# Designing a nanobody against thiosulfate sulfurtransferase GlpE

The target, GlpE: MKKSPVHCRNFITVFKRKRIYTSFMILNSLYLIFIFSGCDYFFPPLSGENLPVEEASNFILKNRDNKDVVLLDIRTKREFDSVKIEGSVNLDFTMPDFPEMVSKLDKEKRYIIIDQNGIKGAMAAELLKEERFTKVHFISGGIESWIKNNLPVQK

The starting nanobody, numbered sequentially rather than by an antibody scheme: QVQLVEYGGGSVQAGGYLRLSCVASGSSISDYDLGWYRQAPGKERELVASIILGGRLIYADSVKGRFTISRDNAKNTVYLQMNSLKPEDTAVYYCAAAHAYDSSLDYWGQGTQVTVSS

Every structure and binding outcome here is computed, not measured.

## CDR3 and CDR1

In the nanobody's CDR3, A96 and D106 both rest on target I119, and D106 hydrogen-bonds to target N117. Do A96->L and D106->F together affect binding?

They seem to: predicted binding improves, and this mutant becomes the baseline, the design that further changes build on. Both new side chains touch I119, the N117 bond disappears, and binder D33 gains a salt bridge to target K120. More hydrophobic cover for I119 may help, though neither change is isolated.

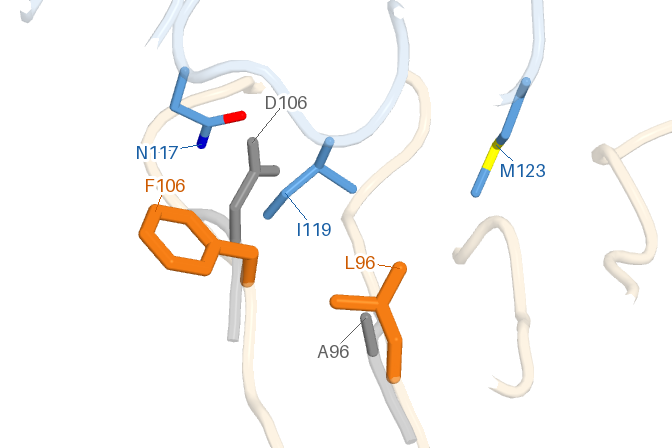
D106->F and A96->L near target N117, I119 and M123, with old side chains gray, new ones orange and target residues blue. Dashes in these pictures mark polar contacts in a single prediction; only those that persist from model to model count as bonds in the text.

Binder D33 now pairs with target K120, which also bonds to the backbone of binder A100, while F106 lies against target I119. Is a mutant with D33->L, A100->L and F106->D a poorer binder than the baseline?

No, it is predicted to bind better, and all three changes are kept. L33 meets target F93, binder L100 and L53 meet target T94, and D106 regains its N117 bond. Together these apparently outweigh the lost links to K120.

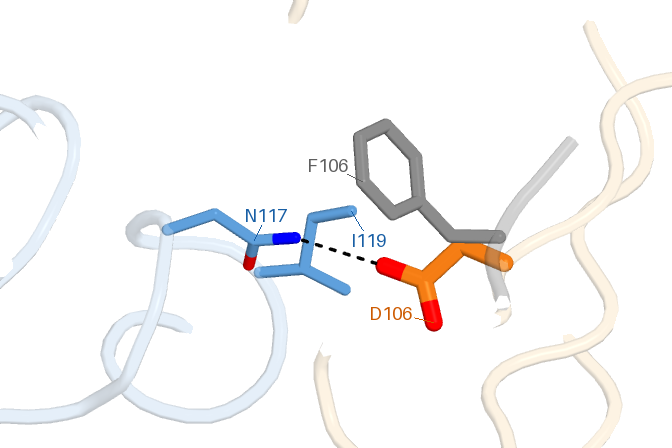
F106->D beside target N117 and I119.

## The target's acidic residues and I119

In CDR2, R56 leans on target L127 and forms salt bridges with target E130 and E131, while CDR3's L100 touches target T94. Is binding gained or reduced with R56->E and L100->Q?

Reduced, in the prediction, so both are dropped. E56 brings negative charge near the two glutamates, and Q100 only grazes the target. Repulsion is a likely cause, though lost packing may contribute.

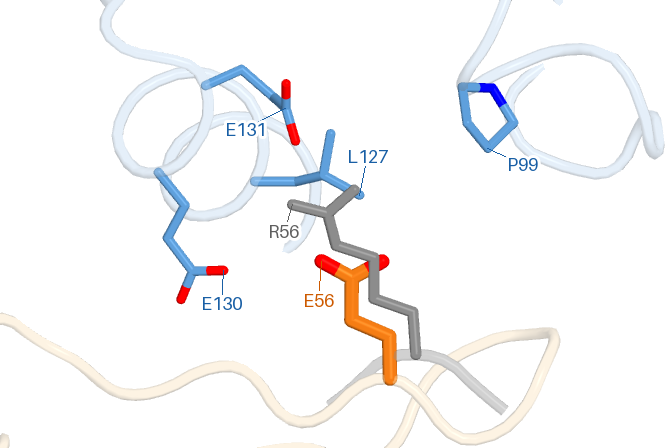
R56->E near target L127, E130 and E131.

Binder L33 touches target F93, R56 pairs with the target glutamates, and CDR3's S103 sits against target Q116. Would a mutant with L33->F, R56->F and S103->N bind better or worse?

Far worse, as modelled, and the baseline stands. F33 reaches target F93, K120 and M123, and N103 hydrogen-bonds to target E79 and K120, but F56 keeps only the L127 contact. The missing salt bridges or the added bulk could be responsible.

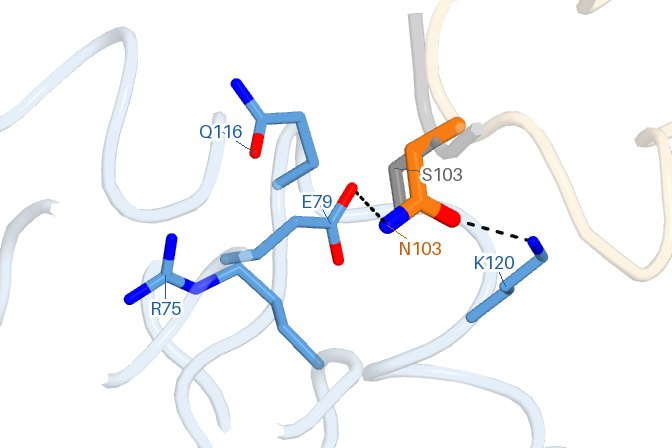
S103->N among target E79, Q116 and K120.

Binder L96 rests on target I119. Does L96->Y improve or worsen binding?

It worsens predicted binding, so leucine stays. Y96 retains I119 and adds target M123, so the contacts alone don't explain the loss. A large ring with a polar tip may fit this hydrophobic spot poorly.

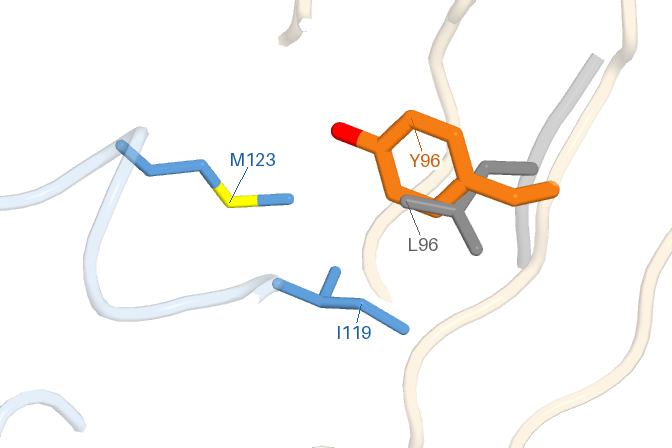
L96->Y beside target I119 and M123.

Binder D106 bonds to target N117 and touches target I119. Does D106->N affect binding?

It doesn't appear to in the prediction, and D106 remains. N106 keeps the I119 contact without the hydrogen bond, suggesting that this bond contributes little.

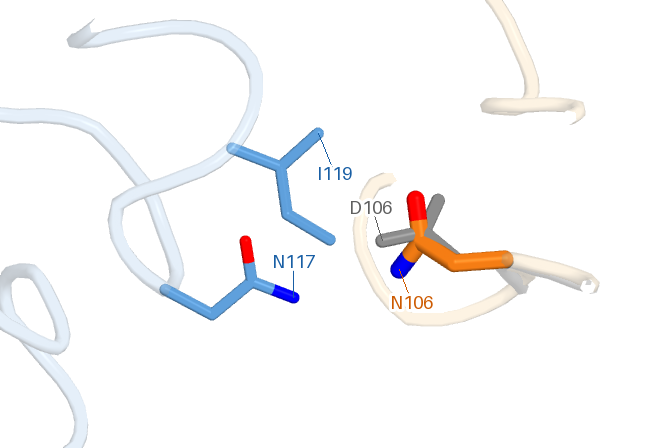
D106->N beside target N117 and I119.

## CDR2 and the middle of CDR3

CDR2's I58 lies against E126 and L127 on a target helix. Is the I58->Y mutant a poorer binder than the baseline?

Yes, a far poorer one by prediction, and it is set aside. Y58 extends to target E130, while binder R56 loses its E130 salt bridge and its L127 contact. The ring probably displaces the arginine.

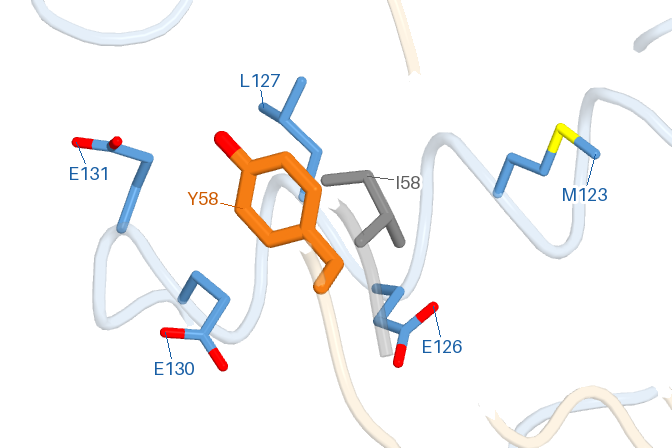
I58->Y near target E126, L127 and E130.

Next door, binder Y59 only brushes target E126 and E130. Is binding gained or reduced with Y59->N?

Neither; predicted binding is about the same, and Y59 stays. N59 is similarly peripheral, so there is probably little interaction to lose.

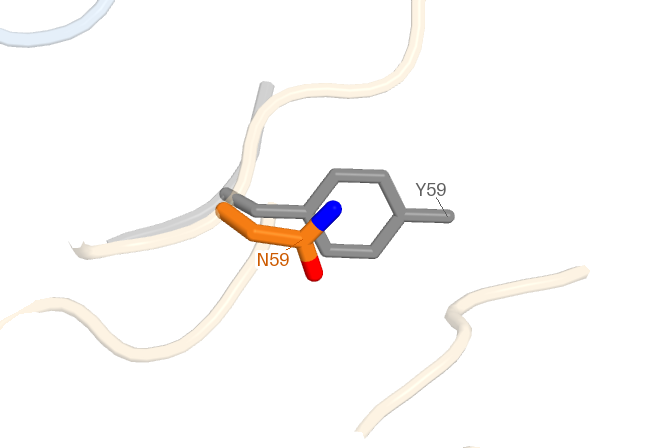
Y59->N, with no target residue near enough to draw.

CDR3's Y101 makes only glancing contact with target T76 and T94. Would the Y101->Q mutant bind better or worse?

Neither; it is modelled as about equal, and the baseline holds. Q101 skims those residues and target E79, suggesting that the ring does little for binding.

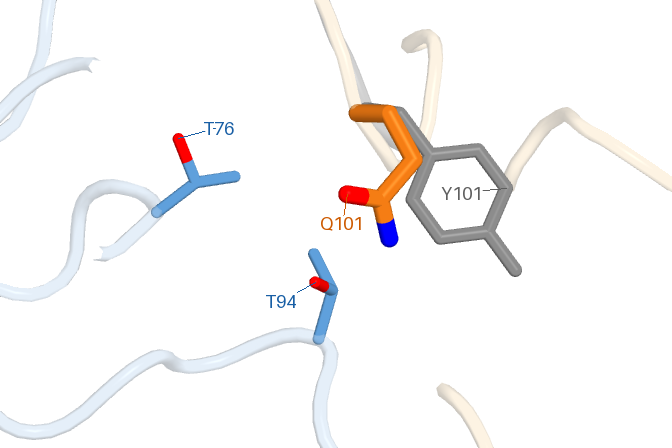
Y101->Q near target T76 and T94.

Binder Y59 sits at the rim, L100 touches target T94, and D106 bonds to target N117. Do Y59->I, L100->H and D106->T improve or worsen binding?

Neither; the prediction looks neutral, and none is kept. I59 stays peripheral, H100 trades the T94 contact for a backbone bond to target K120, and T106 preserves the N117 bond and I119 contact. These positions seem tolerant, though opposing effects could cancel.

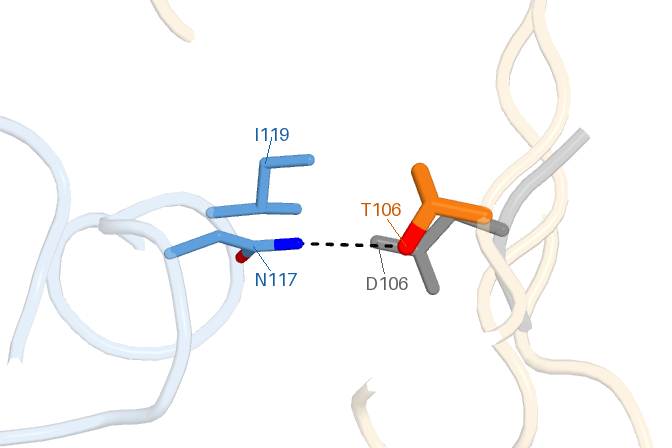
D106->T beside target N117 and I119.

Binder L57 grazes target E130, while L100 and S103 rest on target T94 and Q116, respectively. Do L57->I, L100->K and S103->F affect binding?

They seem to: predicted binding weakens sharply, and the mutant is discarded. I57 remains marginal, K100 hardly reaches T94, and F103 still meets Q116. Crowding at 103 is plausible, as is a penalty for placing lysine near target K120, but the effects cannot be separated.

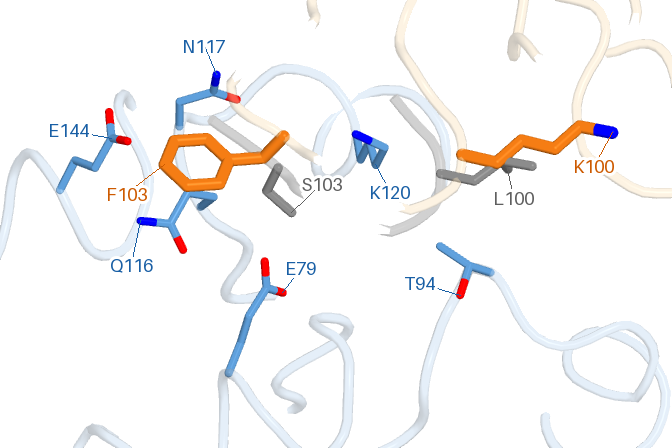
S103->F and L100->K near target E79, T94, Q116 and K120.

## Around target F93 and E79

CDR2's I52 touches the hydrophobic target residues F93, M123 and L127. Is the I52->Y mutant a poorer binder than the baseline?

No, it is predicted to bind better and becomes the new baseline. Y52 gives up M123 but keeps F93 and L127, and hydrogen-bonds to the F93 backbone. Framework E44 also gains a bond to target S140. Tyrosine probably suits this site because its ring covers nonpolar surface while its hydroxyl can reach a polar backbone group.

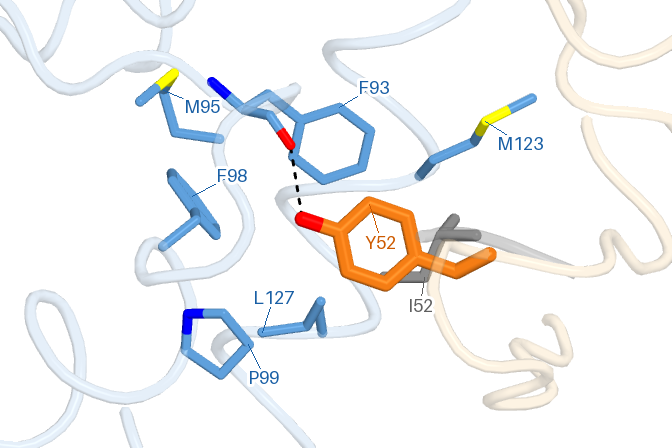
I52->Y among target F93, M123 and L127.

In this baseline, L33 touches target F93, and S103 rests on target Q116 while bonding to target E79 through both backbone and side chain. Is binding gained or reduced with L33->V and S103->N?

Greatly reduced, as computed, so neither is kept. V33 touches target M123 instead of F93. N103 bonds to target E79 and K120 but loses the backbone bond, hinting that the longer side chain shifts the loop.

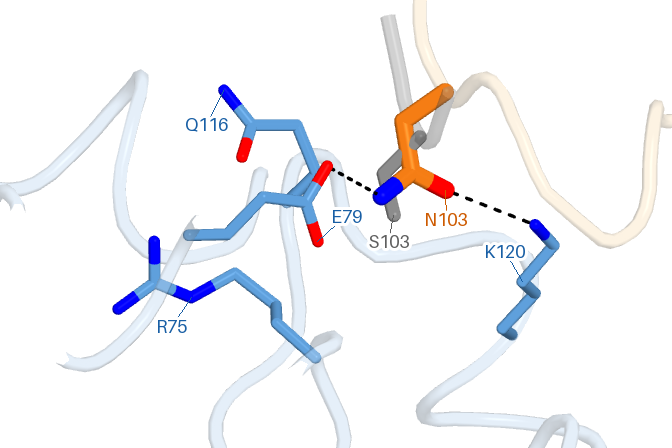
S103->N near target E79, Q116 and K120.

Binder Y52 engages target F93 and L127, and the backbone of CDR3's H99 bonds to target K120. Would a mutant with Y52->D and H99->Y bind better or worse?

Far worse, by prediction, leaving the baseline in place. Y99 keeps the backbone bond, but D52 finds no stable contact. Binder L53 also loses target T94, and R56 its bridge to target E130. A short, charged residue facing a hydrophobic patch is the likelier cause, though it is not tested alone.

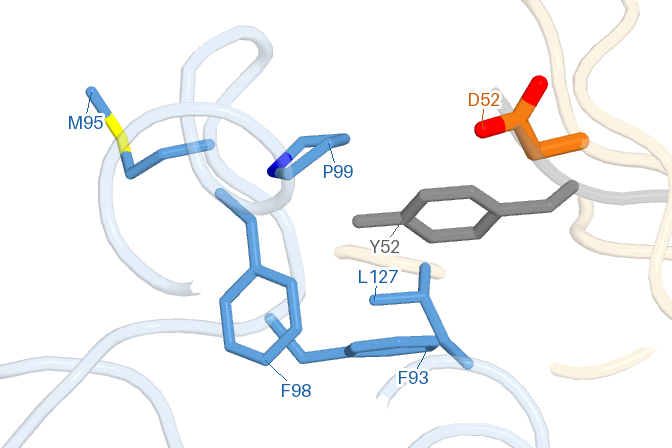
Y52->D near target F93, F98 and L127.

CDR1's L33 lies against target F93. Does L33->V alone improve or worsen binding?

It worsens predicted binding, so L33 stays. V33 again settles on target M123, apparently too short to reach F93, and binder S103 loses its bonds to target E79. The drop is smaller than when S103->N accompanies it, suggesting that asparagine adds its own cost.

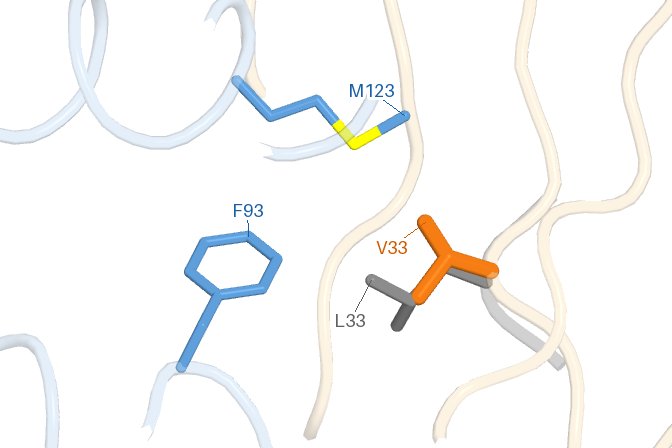
L33->V beside target F93 and M123.

Binder Y52 bonds to target F93, L96 covers target I119, and S103 bonds to target E79. Do Y52->I, L96->A and S103->D affect binding?

They seem to: modelled binding falls steeply, and none is kept. I52 lacks the F93 hydrogen bond, A96 makes no lasting contact, and D103 gains a salt bridge to target K120 but sits beside the negative E79. Repulsion and lost packing probably compound the loss of tyrosine.

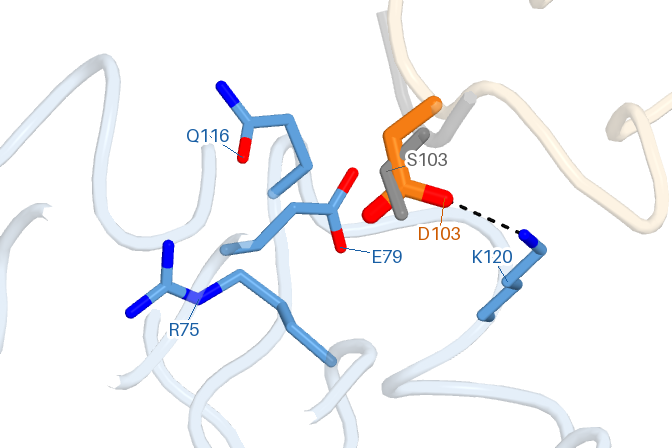
S103->D among target E79, Q116 and K120.

## The whole interface

The best design carries D33->L, I52->Y, A96->L and A100->L. It is predicted to bind far better than the start, with a confidently modelled interface.

Its sequence: QVQLVEYGGGSVQAGGYLRLSCVASGSSISDYLLGWYRQAPGKERELVASIYLGGRLIYADSVKGRFTISRDNAKNTVYLQMNSLKPEDTAVYYCLAAHLYDSSLDYWGQGTQVTVSS

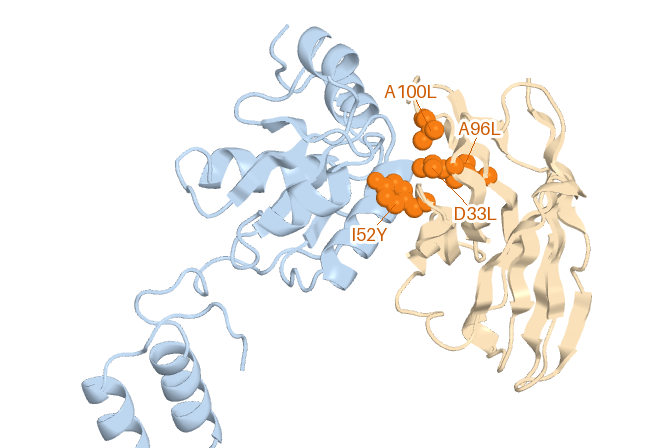
The final complex, with the target pale blue, the binder pale orange and side chains that differ from the start as orange spheres.

The predictions favor well-fitted hydrophobic cover for target F93, I119, M123 and L127. On the binder, that means leucine over valine at 33, tyrosine at 52, and isoleucine at 58 and leucine at 96 rather than tyrosines. Binder Y37, L47, S50 and W108 also line this surface but are untested. At the acidic edges, the favored designs keep a positive R56 facing target E130 and E131, and a small, hydrogen-bonding S103 facing target E79, although that evidence comes from combined changes.

Binder positions 59, 101 and 106 appear tolerant, and 100 may accept histidine as well as leucine. The predictions argue against acidic side chains at 52, 56 or 103, against extra bulk at 58, 96 or 103, and against assuming that more contacts mean better binding.